Design review of a minibinder against a bacterial EthD family reductase

Target sequence: MGNYTMVVFTSPVEGREDDYNDWYDNQHLGDVIAAAGFDRAERLRLTDIGTPTAGLHRYLALYQVETDDPESAWKGLLAAAGTDAMPMSDAIDLEKSSIGLFETITERRADR

Starting binder, 82 residues: DSEFDIDVDIEELLKDEETMRRILERNLEKILERNPFIAFAFIALKVAIRKKLKEYFKDDKKFKKAMAKVNKVVMKIADELQ

Predicted complex (target, then binder):
């Protein structure tokens, strides 16, 4: 049994940012959760704080699951993507996307 | 278009599973030249094929049946790369 986070960096097609965010927020997150069996998801936007490294995507999605079969989540995502279960918007720039599945190896919380 | 346009003859694609696999693998390699992340390459391939099948088939049942076959072969390729 382990805790996994799927980390997805994506970018909108130029001029399509509102469509991309609407699709992602209102449809895509839920479709990914359902297809892969994730427990929760959140979307993050890069801030200018700290002068971030050049070339980073401005948008990030994190999907989290506790499971003893993380490969099943990956296979579920791949099987559903581009089907009626997970329609893909033409507002996402798939060419500039990156994805990885990370396992939690250490967790520490503030002593409060 | 701005996405991955693939060069696929739908009649050849649907000829048999061996032919379908070779066509899918060839196009996957082309996509990987532009984005080396294999997960997105499979997704991009499926999205591009779905678009071409939808243009080719007016009958929704035929489109869905063809797309289901493509999806099965894509998943076989993905399983063998693991």
């Amino acid at each position: 049994m382990g805790n996994y986070t799927m980390v997805v960096f994506t970018s909108p097609v130029e001029g399509r940012e509102d469509d991309y965010n609407d699709w992602y927020d209102n449809q895509h997150l839920g479709d990914v959760i359902a297809a892969a069996g994730f427990d929760r998801a959140e979307r993050l936007r890069l801030t200018d704080i700290g002068t971030p490294t050049a070339g980073l995507h401005r948008y990030l999605a994190l999907y989290q699951v506790e499971t003893d079969d993380p490969e099943s989540a990956w296979k579920g995502l791949l099987a559903a993507a581009g089907t009626d279960a997970m329609p893909m918007s033409d507002a996402i720039d798939l060419e500039k996307s990156s994805i990885g599945l990370f396992e939690t190896i250490t967790e520490r919380r503030a002593d409060r | 278009d701005s996405e991955f346009d693939i060069d696929v003859d739908i009649e050849e694609l649907l000829k048999d599973e061996e032919t379908m696999r070779r066509i899918l693998e060839r196009n996957l390699e082309k996509i990987l030249e532009r984005n080396p992340f294999i997960a997105f390459a499979f997704i991009a391939l499926k999205v591009a094929i779905r678009k071409k099948l939808k243009e080719y088939f007016k009958d929704d049942k035929k489109f869905k049946k063809a797309m289901a076959k493509v999806n099965k072969v894509v998943m076989k390729i993905a399983d063998e790369l693991q």

The site on the reductase comprised a helix carrying Trp74, Lys75 and Leu78, loops running from Ala81 to Ser97, and a strand at Ser98 and Ile99. The binder approached it with its third and fourth helices, the end of its second helix and nearby loops. All structures and outcomes here were computed, and real binding may differ.

With E3R in place, the binder was predicted to bind about as well as the starting design. Loop residue Arg3 formed salt bridges with target Asp93 and Glu95 but lay near target Lys96, whose like charge may have offset them.

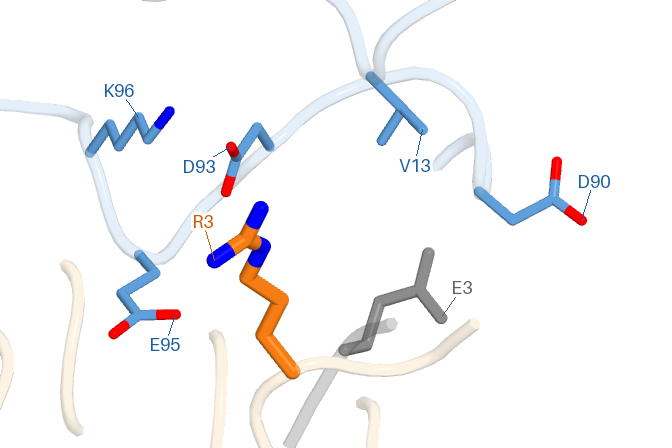
E3R near target Asp93, Glu95 and Lys96, with the old side chain gray, the new one orange and target residues blue. Each close-up shows one of several predicted models, with close polar atoms joined by dashes; the discussion ignores those that don't recur across predictions.

The F4Y+R50N+M75E candidate roughly kept the predicted strength of the start. Tyr4 preserved the packing of Phe4, Asn50 lost the salt bridge to target Asp84, and Glu75 gave up packing against target Leu78 and Ala79. The binder shifted and found other contacts, which perhaps compensated.

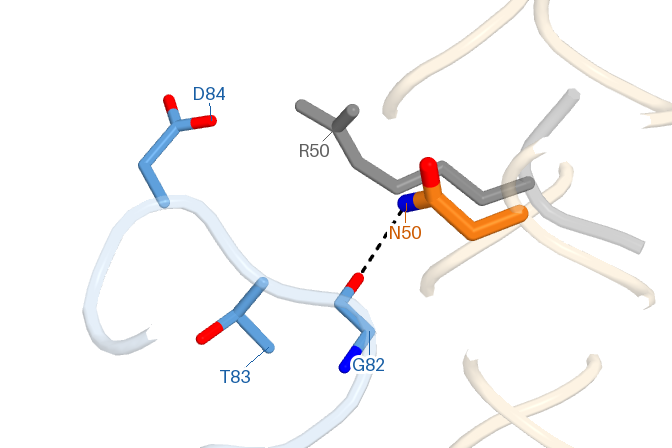
R50N beside target Gly82, Thr83 and Asp84.

Following D79Y, predicted binding was essentially unaltered. This fourth-helix position traded a salt bridge with target Lys75 for packing against the same lysine, apparently an even exchange.

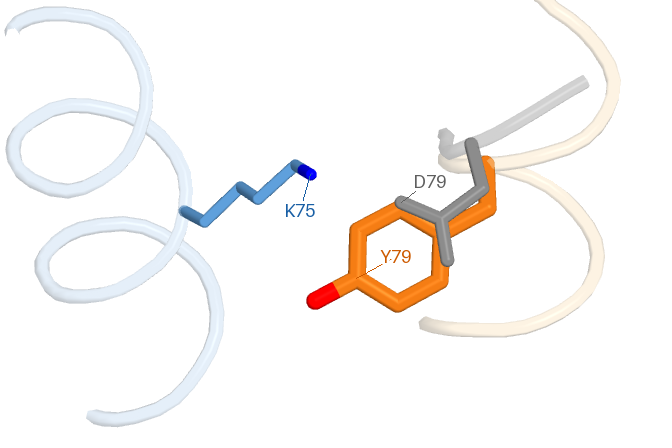
D79Y beside target Lys75.

For F37N+M67F, the computed binding outlook was positive, and this candidate became the current lead. Phe37, in a loop, had rested on target Ser98, whereas Asn37 hydrogen-bonded to the backbone of target Ile99. On the fourth helix, Phe67 lay against target Gly82 and Thr83, where methionine had made no lasting contact. Either mutation could have supplied the gain.

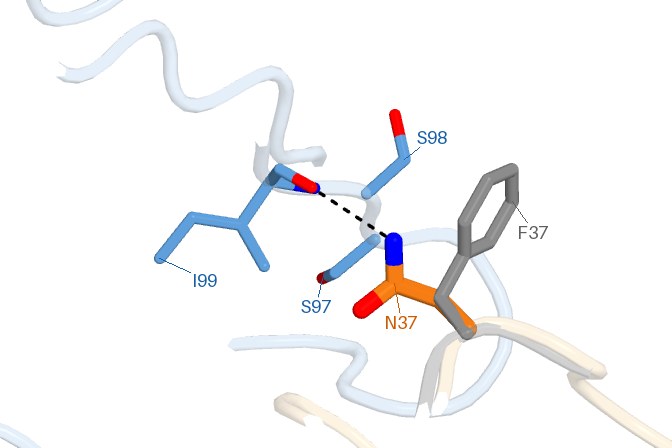
F37N beside target Ser97, Ser98 and Ile99.

The sequence containing A78S was predicted to bind about as tightly as the current lead. Serine on the fourth helix only grazed target Leu78, adding little over the unengaged alanine.

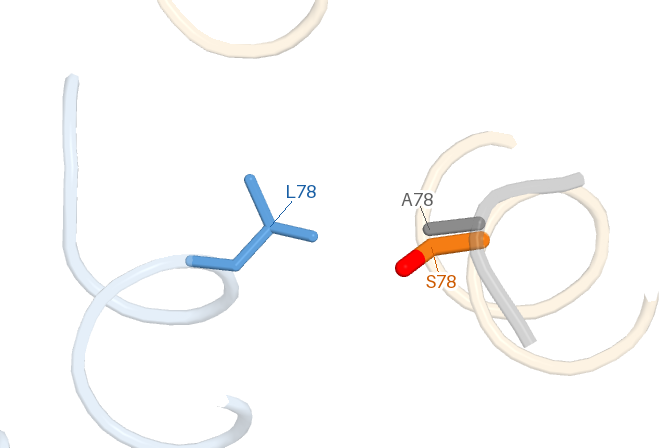
A78S near target Leu78.

With N35R in place, expected binding stayed about the same. Loop residue Asn35 had hydrogen-bonded to the backbone of target Leu94, Glu95 and Ser97, while arginine found no stable partner. The contacts did not explain why that loss was tolerated.

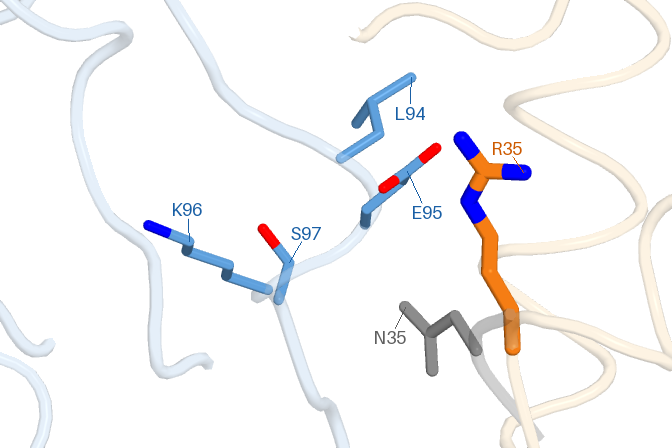
N35R beside target Leu94 through Ser97.

The R34K+N37P+A39T candidate roughly matched the current lead in predicted strength. Lys34 still touched target Glu95 but lacked arginine's salt bridge. Pro37 replaced a hydrogen bond with packing against target Ser97 and Ile99, and Thr39 loosened the contact with target Trp74. The new packing may have balanced these losses.

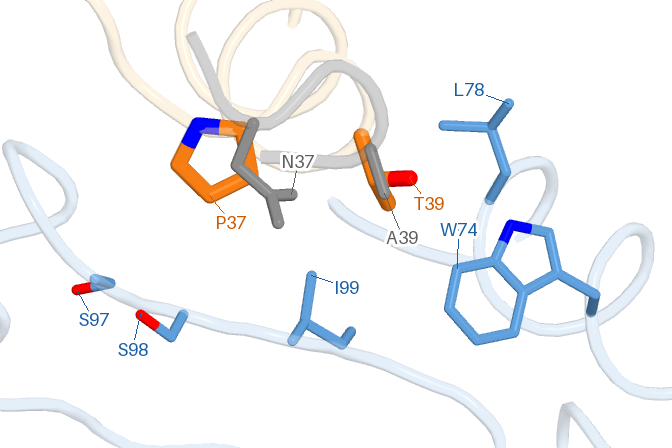
N37P and A39T near target Trp74, Leu78 and Ser97 through Ile99.

Following F40Y+M75H, predicted binding was reduced. Tyr40 on the third helix lost contact with target Val8, His75 lost target Leu78, and binder Phe4 no longer packed against the target. Both mutations put polar groups against hydrophobic surface, a plausible cost, but their effects could not be separated.

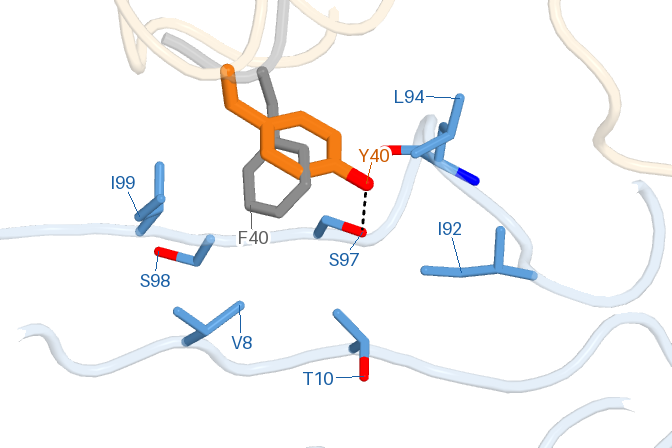
F40Y among target Val8, Leu94, Ser97 and Ile99.

For N35Q, the computed binding outlook was strongly positive, making this the current lead. Gln35 bonded to the same target backbone at Leu94, Glu95 and Ser97, without asparagine's packing against Glu95. Its extra methylene may have let the amide reach with less strain, though the contacts alone did not explain so large a gain.

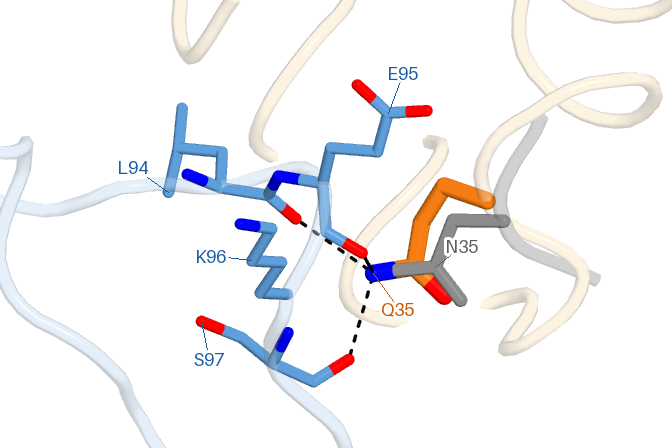
N35Q beside target Leu94 through Ser97.

The sequence containing R34F was predicted to bind far more loosely. At the end of the second helix, Phe34 still lay against target Glu95 but could not form a salt bridge. An uncharged ring was probably a poor neighbor for that carboxylate.

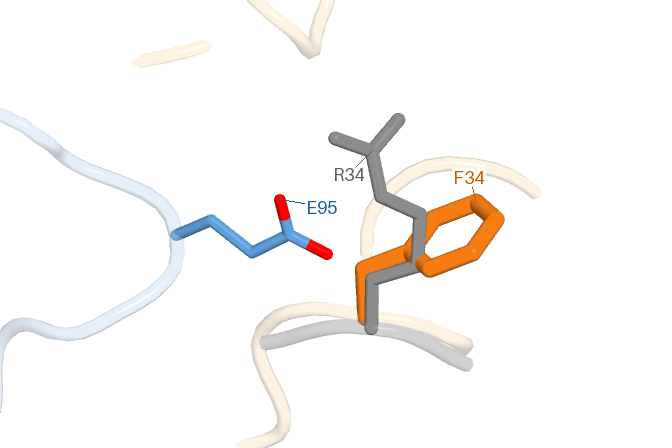
R34F beside target Glu95.

With R50L in place, modelled binding was about level with the current lead. This third-helix position exchanged its salt bridge to target Asp84 for packing against target Gly82, again suggesting that the bridge was dispensable.

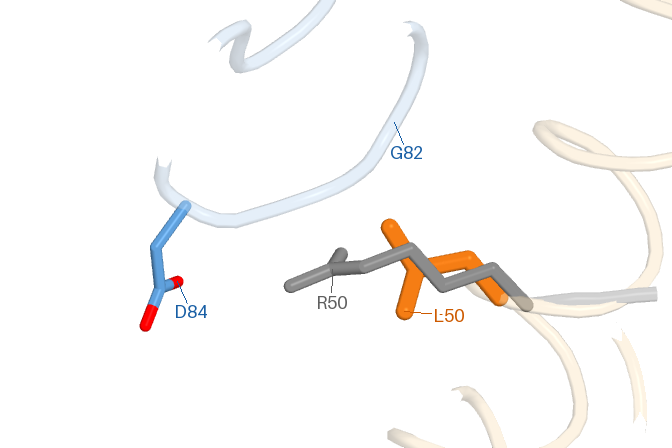
R50L near target Gly82 and Asp84.

The Q35N+Q82T candidate lost a great deal of predicted strength. Asn35 kept the three backbone partners and leaned on target Glu95 again, while the binder's last residue remained peripheral. Undoing the earlier glutamine mutation was the likelier cause.

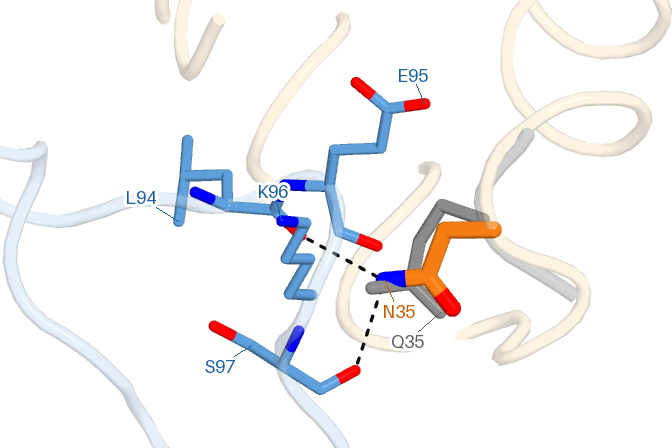
Q35N beside target Leu94 through Ser97.

Following R34Q, predicted binding was reduced. Gln34 offered target Glu95 a hydrogen bond in place of the salt bridge. It cost less than phenylalanine, and lysine had been tolerated in combination, which suggested a preference for positive charge here.

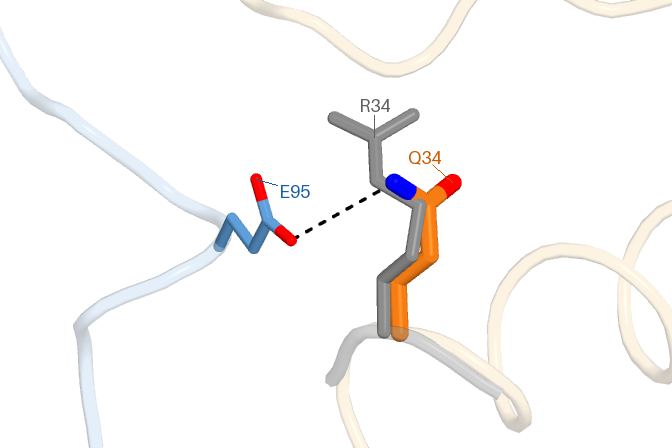
R34Q beside target Glu95.

For D1S+F40I+A78S, the computed binding outlook was positive, and all three mutations entered the current lead. Ile40 lost target Val8 but still packed against target Leu94 and Ser97 through Ile99. Ser1 removed a negative charge near target Glu95, and Ser78 only brushed target Leu78. Because A78S alone had been neutral, eased repulsion or a better fit at position 40 seemed the likelier explanation.

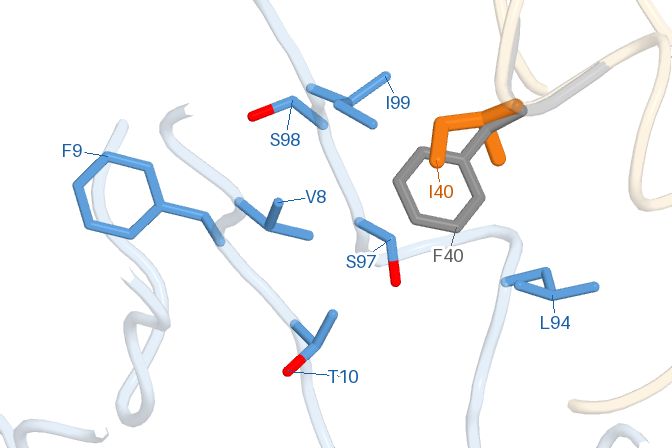
F40I among target Val8, Leu94 and Ser97 through Ile99.

The sequence containing K46E was predicted to bind far more loosely. From the third helix, Lys46 had hydrogen-bonded to the backbone of target Leu78, Ala79 and Ala81, and Glu46 lost all of these bonds. The C-terminal end of a helix exposes carbonyl oxygens and carries partial negative charge, so it probably welcomed lysine and repelled glutamate.

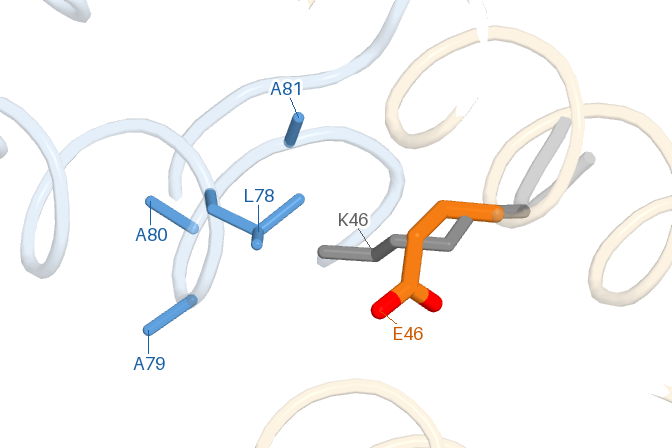
K46E beside target Leu78 through Ala81.

With A66G in place, expected binding hardly changed. Neither residue at this fourth-helix position engaged the target consistently.

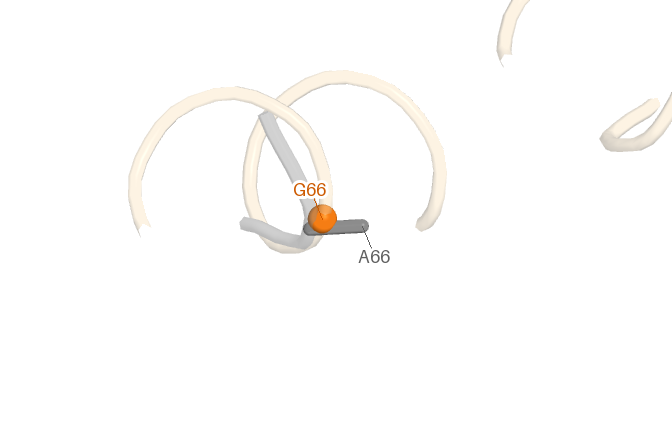
A66G, with no target residue close enough to draw.

The Q82N candidate kept roughly the predicted strength of the current lead. The binder's terminal glutamine had only skimmed target Glu71, so asparagine had little contact to lose.

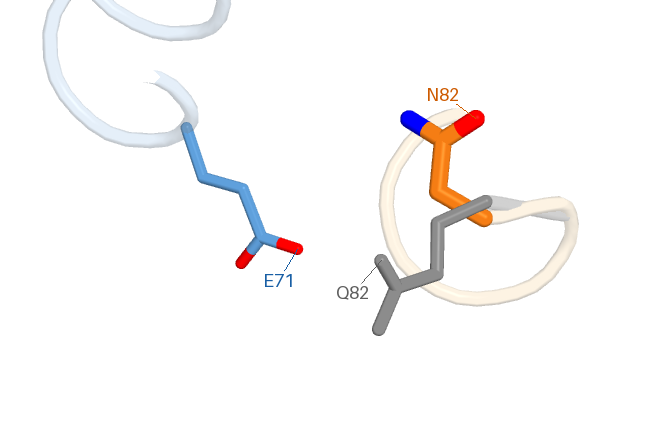
Q82N near target Glu71.

Following A39G, predicted binding was enhanced, and the mutation was kept. Removing this third-helix methyl group reduced contact with target Trp74. Elsewhere, binder Asn37, Arg50 and Met75 gained packing against target Ser98, Gly82 and Lys75 respectively, although Arg50 lost its salt bridge. Glycine may have let the helix settle closer.

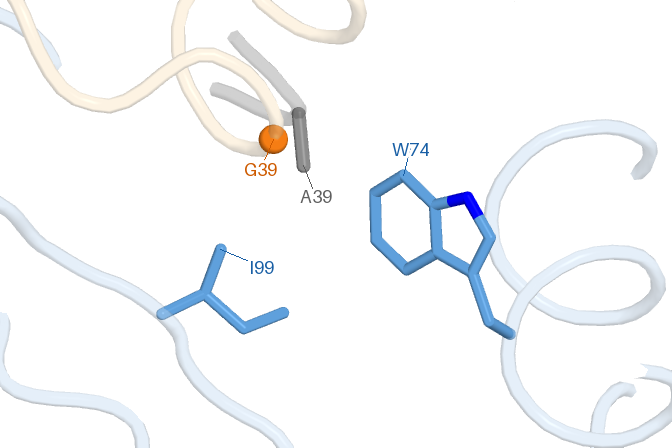
A39G near target Trp74 and Ile99.

That candidate was the best overall. It carried D1S+N35Q+F37N+A39G+F40I+M67F+A78S and was predicted to bind far better than the start, through a confidently modelled interface.

Final binder: SSEFDIDVDIEELLKDEETMRRILERNLEKILERQPNIGIAFIALKVAIRKKLKEYFKDDKKFKKAFAKVNKVVMKISDELQ

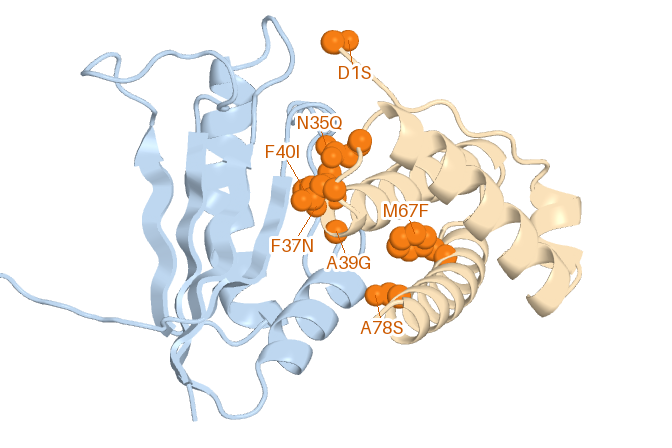
The final complex, with the target pale blue, the binder pale orange and side chains that differ from the start as orange spheres.

The predictions favored three polar anchors on the binder: Gln35 bonding to the target backbone at Leu94, Glu95 and Ser97, Arg34 pairing with target Glu95, and Lys46 capping the target helix. Around them, the best design placed hydrophobic side chains, with Ile40 against target Leu94 and Ile99, Phe67 over target Gly82 and Thr83, and Met75 on the target helix. Binder Asn37 bonded to the target strand, and glycine was preferred to alanine at position 39. Asn37, Ile40 and Phe67 arrived only in combinations, so their individual worth remained uncertain.

Binder positions 3, 50, 66, 78, 79 and 82 tolerated the single mutations tried. The predictions disfavored an uncharged residue at 34, shortening Gln35 to asparagine, an acidic residue at 46, and more polar side chains at 40 and 75 together.